Side-chain replacements in a nanobody against a Psilocybe SnoaL-like protein

The target is a SnoaL-like domain-containing protein from Psilocybe, possibly just one domain of it: MSTSEITRQVAQEWFGYVQNHHYEKLDALATPTANWWVGGSKDKIPVAGDMPYPQRRQSTQQLNEGADKSSTELVGLTVDGSVAVLEVHRTLDGPGEKHYDTYAIVKLILNEEGKIQEVREYLDFFALFKYLGVPGF

The starting binder is this nanobody, numbered sequentially along the chain: QVQLVESGGGLVQPGGSLRLSCAASGFSITGYDMNWYRQVPGQGLEWVTSINVYGDADYADSVKGRFTVSRDNPKSTVSLQMNSLKPEDTGVYYCMAQDVTNPYLLHWGQGTQVTVSS

The two are predicted to dock like this:
Amino acid sequence: MSTSEITRQVAQEWFGYVQNHHYEKLDALATPTANWWVGGSKDKIPVAGDMPYPQRRQSTQQLNEGADKSSTELVGLTVDGSVAVLEVHRTLDGPGEKHYDTYAIVKLILNEEGKIQEVREYLDFFALFKYLGVPGF
Amino acid sequence: QVQLVESGGGLVQPGGSLRLSCAASGFSITGYDMNWYRQVPGQGLEWVTSINVYGDADYADSVKGRFTVSRDNPKSTVSLQMNSLKPEDTGVYYCMAQDVTNPYLLHWGQGTQVTVSS
């Protein structure tokens, strides 16, 4: 199996666990020291920055489970070597008629053993801040 | 009920001072990084200052040396001492608590108006 074939398989597993709410299985796909970065200026953007993968996974799970309905759909998957880039469409219907409907990019970087070592997530902060009730959004 | 309530805003002349207070109820601020943001007329939300769970403060360049943030965990309060106020400091000031273990867990106050005008 080529490096790209392994990477595609892991990315498809990762996405499948997210889409089907099997959050407990996501940690097994990553190394113990894996990092999950959310893009943005840490000093000015709440939620942005580096976080240990299990901690970010837990916070993502809590956000989705706090919604009345959540869905994630795969728009595209691009793989080159040990790197996968997923485009996803996310919707959340939250308490109080809150609604989130936008797109994100998730980059997975695997180590030589085929385990996720880094996640780099790029998301729509305007939509997220509106959903979270940030003043002015 | 989880709530943040800001107070201490008002009308002040340029060069004057105000002290804002933010009181938390329904949760302890001990596990939260505490923040002040402001919404300036005709502009979006602007970060002003943060004070982390260890008491380390950081400031936007526009307020450094003039503003001082502090926290009192036993009283579940945060204070913002604002000195040498300028007309450009006019805005609605919001307190925000962010959980250090869940970055999506945010609590915002309703805001307090600060007006700096002669």

All structures and binding effects here are computed, and none has been measured.

1. Pro103Arg/Tyr104Lys in the binder, compared with the starting design, produces much looser predicted binding. Both positions are in CDR3. Pro103 normally rests against the target's Val47, Met51 and Ser59, and Tyr104 against its Val47, Ser59, Leu63 and Leu128. The mutant has no reliable docked position, so its contacts cannot be read. Two positive charges probably sit badly on this largely nonpolar patch, although their separate effects are unknown. The starting design remains the running best.

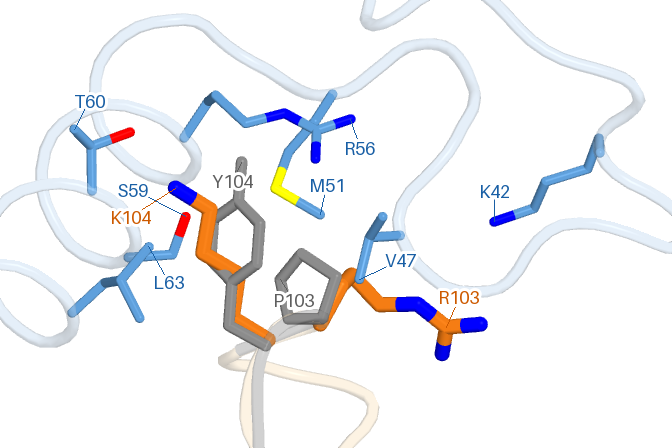
Pro103Arg/Tyr104Lys laid onto the earlier design's pose near the target's Val47, Met51, Ser59 and Leu63, with old side chains gray, new ones orange and target residues blue. The close-ups each come from a single predicted structure, whose polar contacts are dashed; the description keeps to bonds found in a majority of the models.

2. In the Thr101Ala/Asn102Thr mutant, the predicted interaction with the target is weakened. In the running best, Thr101 of CDR3 only grazes the target's Gln55, whereas Asn102 lies against its Ser59 and hydrogen-bonds to its Gln62. The mutant's placement is uncertain. Losing the asparagine amide is the more obvious suspect, since a short, branched threonine may not reach the same partner, but the alanine could contribute too. Neither replacement is kept.

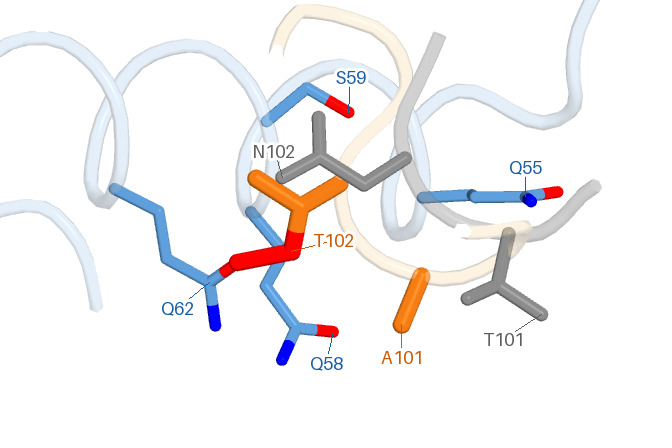
Thr101Ala/Asn102Thr, with the target's Gln55, Gln58, Ser59 and Gln62.

3. For the Val100Leu mutant, the modelled interface binds about the same. Val100 in CDR3 has no consistent contact with the target. With leucine there, the backbone hydrogen-bonds to the target's Gln55, and the backbone of binder Thr101 bonds to its Ser59. Neither bond uses the larger side chain, and the extra bonds bring no clear benefit. Valine stays.

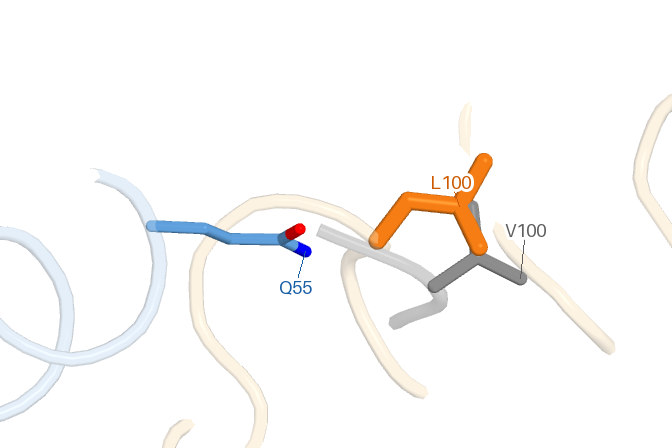
Val100Leu, with the target's Gln55.

4. Thr30Ser/Leu105Lys is predicted to leave the binder holding the target more tightly. Position 30 is in CDR1 and position 105 in CDR3, and neither makes lasting contact with the target before or after, so their contacts do not explain the gain. An indirect effect on loop shape or surface charge is possible, and neither replacement can be credited alone. This mutant becomes the running best.

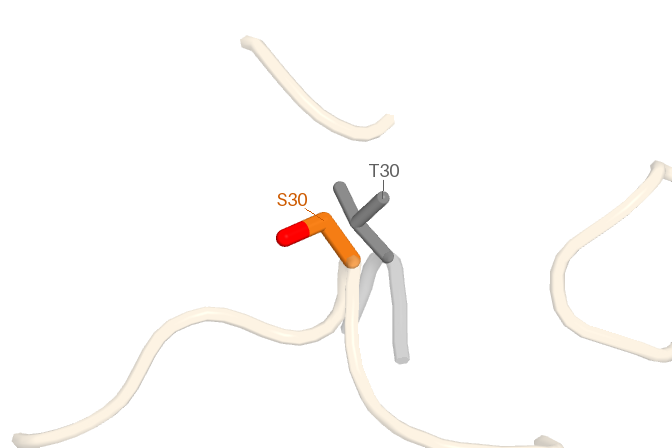
Thr30Ser, with no target residue close enough to be drawn.

5. There is reason to expect that Tyr104Glu makes binding much weaker. The tyrosine ring spans the target's Val47, Ser59, Leu63 and Leu128, and with glutamate the binder no longer docks convincingly. This replacement stands alone, so it shows that position 104 matters in its own right. Glutamate gives up the broad aromatic surface and would have to shed water from a charged group to lie among valine and leucines, which probably accounts for the loss. Tyrosine stays.

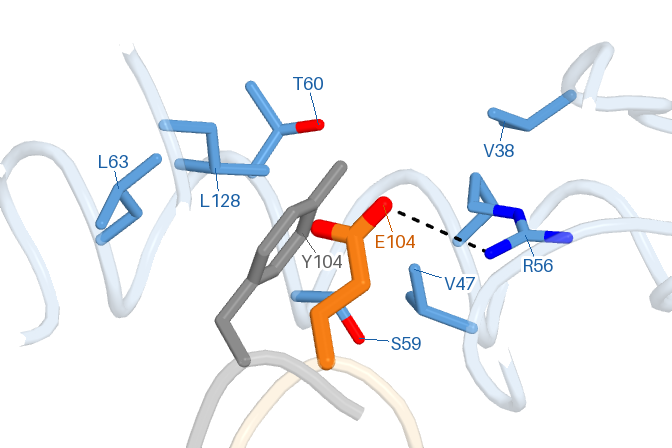
Tyr104Glu, with target residues including Val47, Arg56, Ser59, Leu63 and Leu128.

6. Tyr104Arg, when compared with the running best, produces far looser computed binding. Again no dependable complex takes the place of the one in which tyrosine covers the target's Val47, Leu63 and Leu128. Arginine is long and has a flat end, yet that is evidently no substitute for the ring. Since both signs of charge fare badly, the likely requirement is a bulky, uncharged side chain. The running best is unchanged.

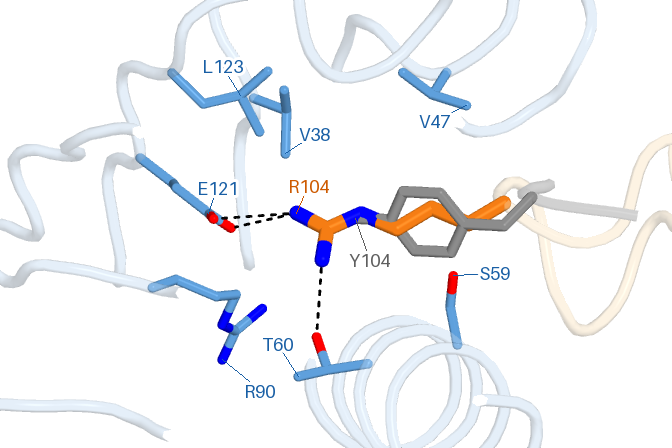
Tyr104Arg, with target residues including Val38, Val47, Ser59 and Glu121.

7. In the Gln98Leu/Val100Tyr mutant, the modelled interaction is greatly weakened. In CDR3, Gln98 only brushes the target's Pro46 and Val47, and leucine makes firmer contact with Pro46. Binder Pro103 also picks up the target's Val47. However, the running best has a backbone hydrogen bond from Val100 to the target's Gln55, and Tyr100 trades it for glancing contact with Met51 and Gln55. Farther away, binder Tyr37 loses the target's Pro46, and binder Asp58 loses a salt bridge to its Lys44. The pair seems to shift how the nanobody sits, costing more than the local packing returns. Both are dropped.

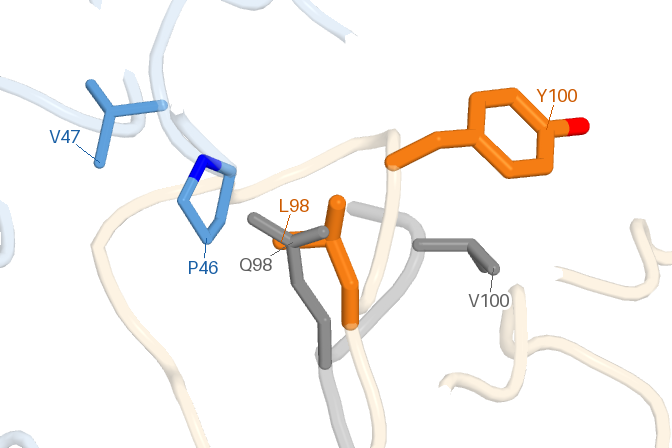
Gln98Leu/Val100Tyr, with the target's Pro46 and Val47.

8. For the Thr101Gln/Leu106Tyr mutant, the interface is predicted to bind much worse. Both original CDR3 residues make only light contact, Thr101 with the target's Gln55 and Ser59, and Leu106 with its Pro46, Leu132 and Val134. The mutant cannot be placed with any certainty. Light contact need not mean spare room, and a rigid tyrosine ring may crowd that nonpolar site, though the longer glutamine could also be responsible. Neither is carried forward.

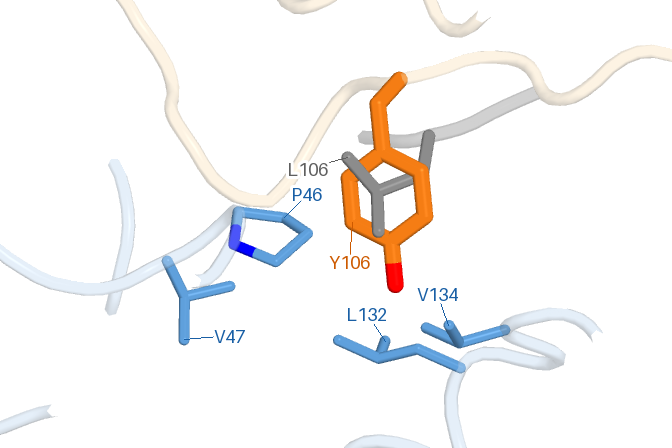
Leu106Tyr, with the target's Pro46, Val47, Leu132 and Val134.

9. Asp58Ile/Thr101Val probably leaves the binder holding the target less tightly, going by the prediction. Asp58 in CDR2 forms a salt bridge with the target's Lys44, whereas isoleucine cannot pair with a charge and finds no stable contact. At 101, slight contact with the target's Gln55 and Ser59 gives way to a backbone hydrogen bond to Gln55. The lost ion pair is a plausible cause, but the two effects are not separated. Aspartate and threonine stay.

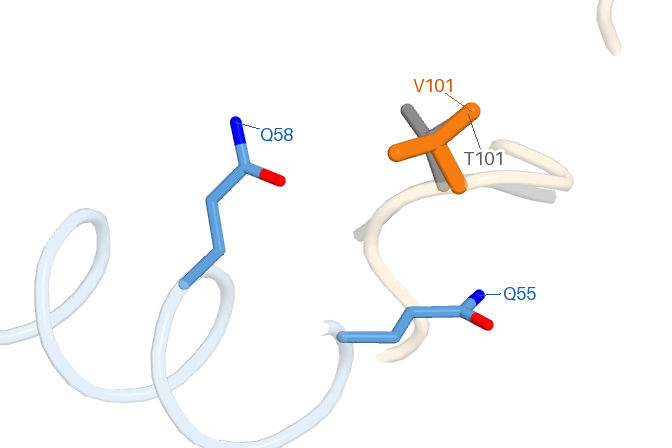
Thr101Val, with the target's Gln55 and Gln58.

10. There is reason to expect that Leu106Met makes binding stronger. Leucine just skims the target's Pro46, Leu132 and Val134, while methionine settles against Pro46, and binder Pro103 gains contact with the target's Val47. Methionine is nonpolar like leucine but unbranched and more flexible, so it may follow this surface more closely and let the loop seat better. This mutant is the new running best.

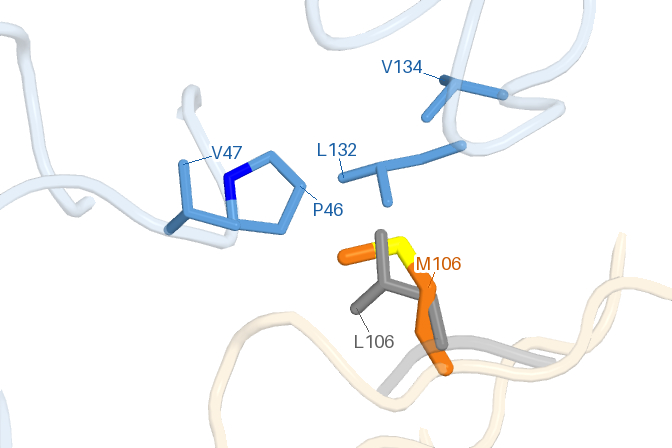
Leu106Met, with the target's Pro46, Val47, Leu132 and Val134.

11. Asn102Lys, set against the running best, produces much looser predicted binding. Asparagine contacts the target's Ser59 and hydrogen-bonds to its Gln62. Lysine still leans on Gln62 but loses both that bond and the Ser59 contact. Together with the earlier threonine mutant, this suggests that the site suits the particular reach and bonding geometry of a short amide, and that polarity alone is not enough. Asparagine stays.

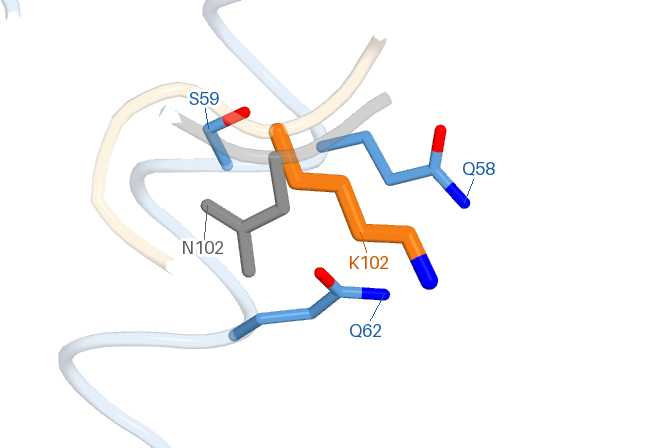
Asn102Lys, with the target's Gln58, Ser59 and Gln62.

12. In the Pro103Ala mutant, the computed interaction is essentially preserved. Proline lies on the target's Val47 and Met51. Alanine keeps Met51, gives up Val47 and makes a backbone hydrogen bond to the target's Ser59. Binder Asn102 also gains packing against the target's Gln62, and binder Tyr104 against its Leu132. These changes appear to balance, so another small side chain can stand in for the proline ring. With no clear gain, proline is retained.

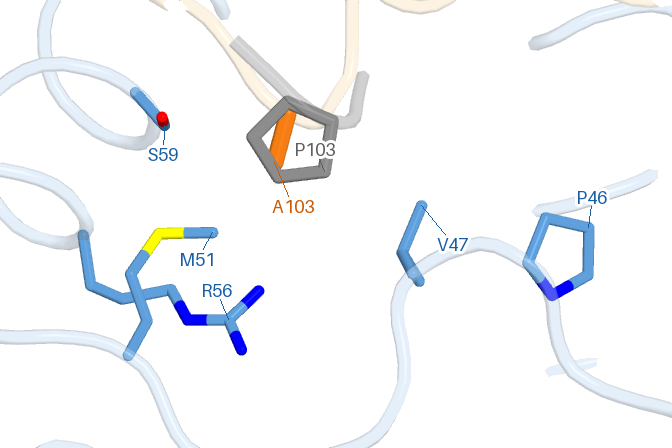
Pro103Ala, with target residues including Val47, Met51 and Ser59.

13. For the Gln98His/Asp99Leu mutant, the modelled interface binds better. Histidine packs against the target's Pro46, where glutamine only grazes Pro46 and Val47. Position 99, also in CDR3, has no persistent target contact as either residue. Around them, binder Tyr104 gains a hydrogen bond to the target's Arg56, and binder Tyr37 and Met106 gain contact with its Ile45, while Met106 leaves Pro46 and Pro103 leaves Val47. A flat ring suits a proline surface, but Leu98 also reached Pro46 in a mutant that fared badly, so the wider rearrangement may matter more. Either replacement could drive it, and both enter the running best.

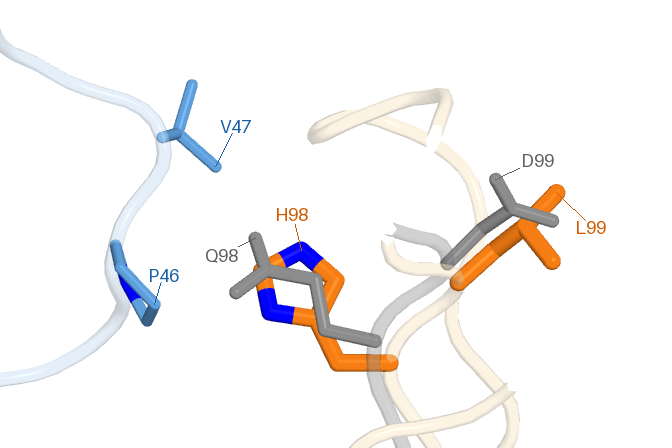
Gln98His/Asp99Leu, with the target's Pro46 and Val47.

14. Met96Ile/Pro103Phe is expected to leave the binder holding the target far less tightly. In the running best, Met96 of CDR3 is in marginal contact with the target's Ile45, and Pro103 fits against its Met51 and Ser59. The mutant yields no trustworthy binding geometry. Since alanine is tolerated at 103, excess bulk is a likelier problem than the loss of proline, although the branched isoleucine at 96 may also disturb the base of the loop. Both are discarded.

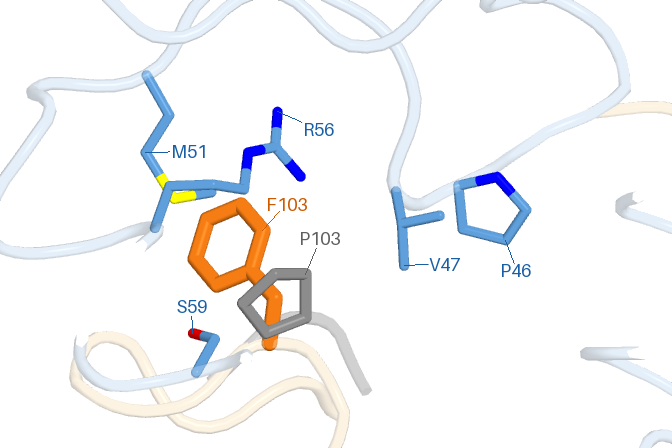
Pro103Phe, with target residues including Val47, Met51, Arg56 and Ser59.

15. There is reason to expect that Tyr104Asp/Met106Asp makes binding far weaker. Tyr104 now contacts the target's Val47, Arg56, Ser59, Leu63 and Leu128 and hydrogen-bonds to Arg56, while Met106 lies on its Ile45 and Leu132. With two aspartates, no credible docking remains. Short, charged side chains presumably cannot cover these nonpolar surfaces, even with Arg56 nearby. This agrees with the other charged replacements at 104, which leaves the effect of Asp106 alone unknown. The running best stands.

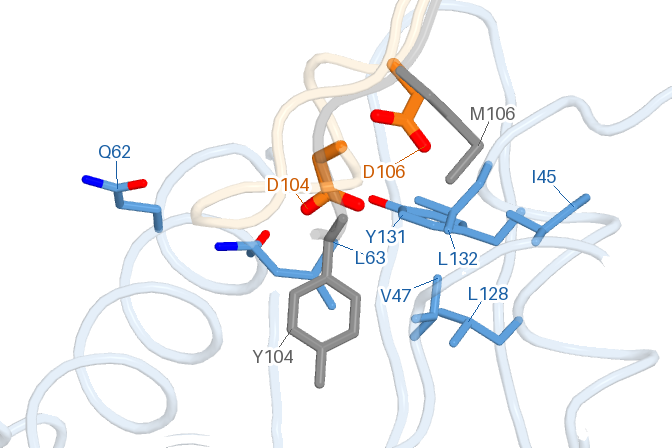
Tyr104Asp/Met106Asp laid onto the earlier design's pose, with target residues including Ile45, Val47, Leu63, Leu128 and Leu132.

The best design overall is mutant 13, which carries Thr30Ser/Gln98His/Asp99Leu/Leu105Lys/Leu106Met. It has a confidently modelled interface and is predicted to bind far better than the start: QVQLVESGGGLVQPGGSLRLSCAASGFSISGYDMNWYRQVPGQGLEWVTSINVYGDADYADSVKGRFTVSRDNPKSTVSLQMNSLKPEDTGVYYCMAHLVTNPYKMHWGQGTQVTVSS

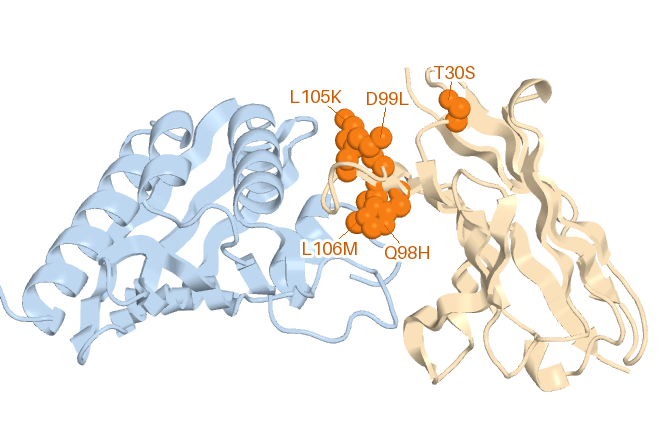
The whole final complex, with the target pale blue, the binder pale orange and the side chains that differ from the start shown as orange spheres.

For this target, the predictions favor a CDR3 built around a large, uncharged ring at 104, where tyrosine covers the target's Val47, Leu63 and Leu128 and bonds to its Arg56. Beside it they favor a small residue at 103, proline or alanine, against the target's Met51, and asparagine at 102 to bond with its Gln62. Position 106 does best with flexible, nonpolar methionine, which ends up on the target's Ile45 and Leu132. Histidine at 98, tested only together with Leu99, covers the target's Pro46.

The binder's framework carries the rest. Tyr37 packs against the target's Lys44 and Ile45 and hydrogen-bonds to the Lys44 backbone, Tyr94 lies on its Pro135, and Trp108 on its Ile45, Val134 and Pro135. These aromatics are never varied, so the case for keeping them rests on their contacts alone.

The predictions argue most clearly against a charge at binder position 104 or lysine at 102. On the less direct evidence of paired replacements, they also disfavor bulky residues at 103, tyrosine at 100, tyrosine or aspartate at 106, and exchanging Asp58 for a nonpolar side chain.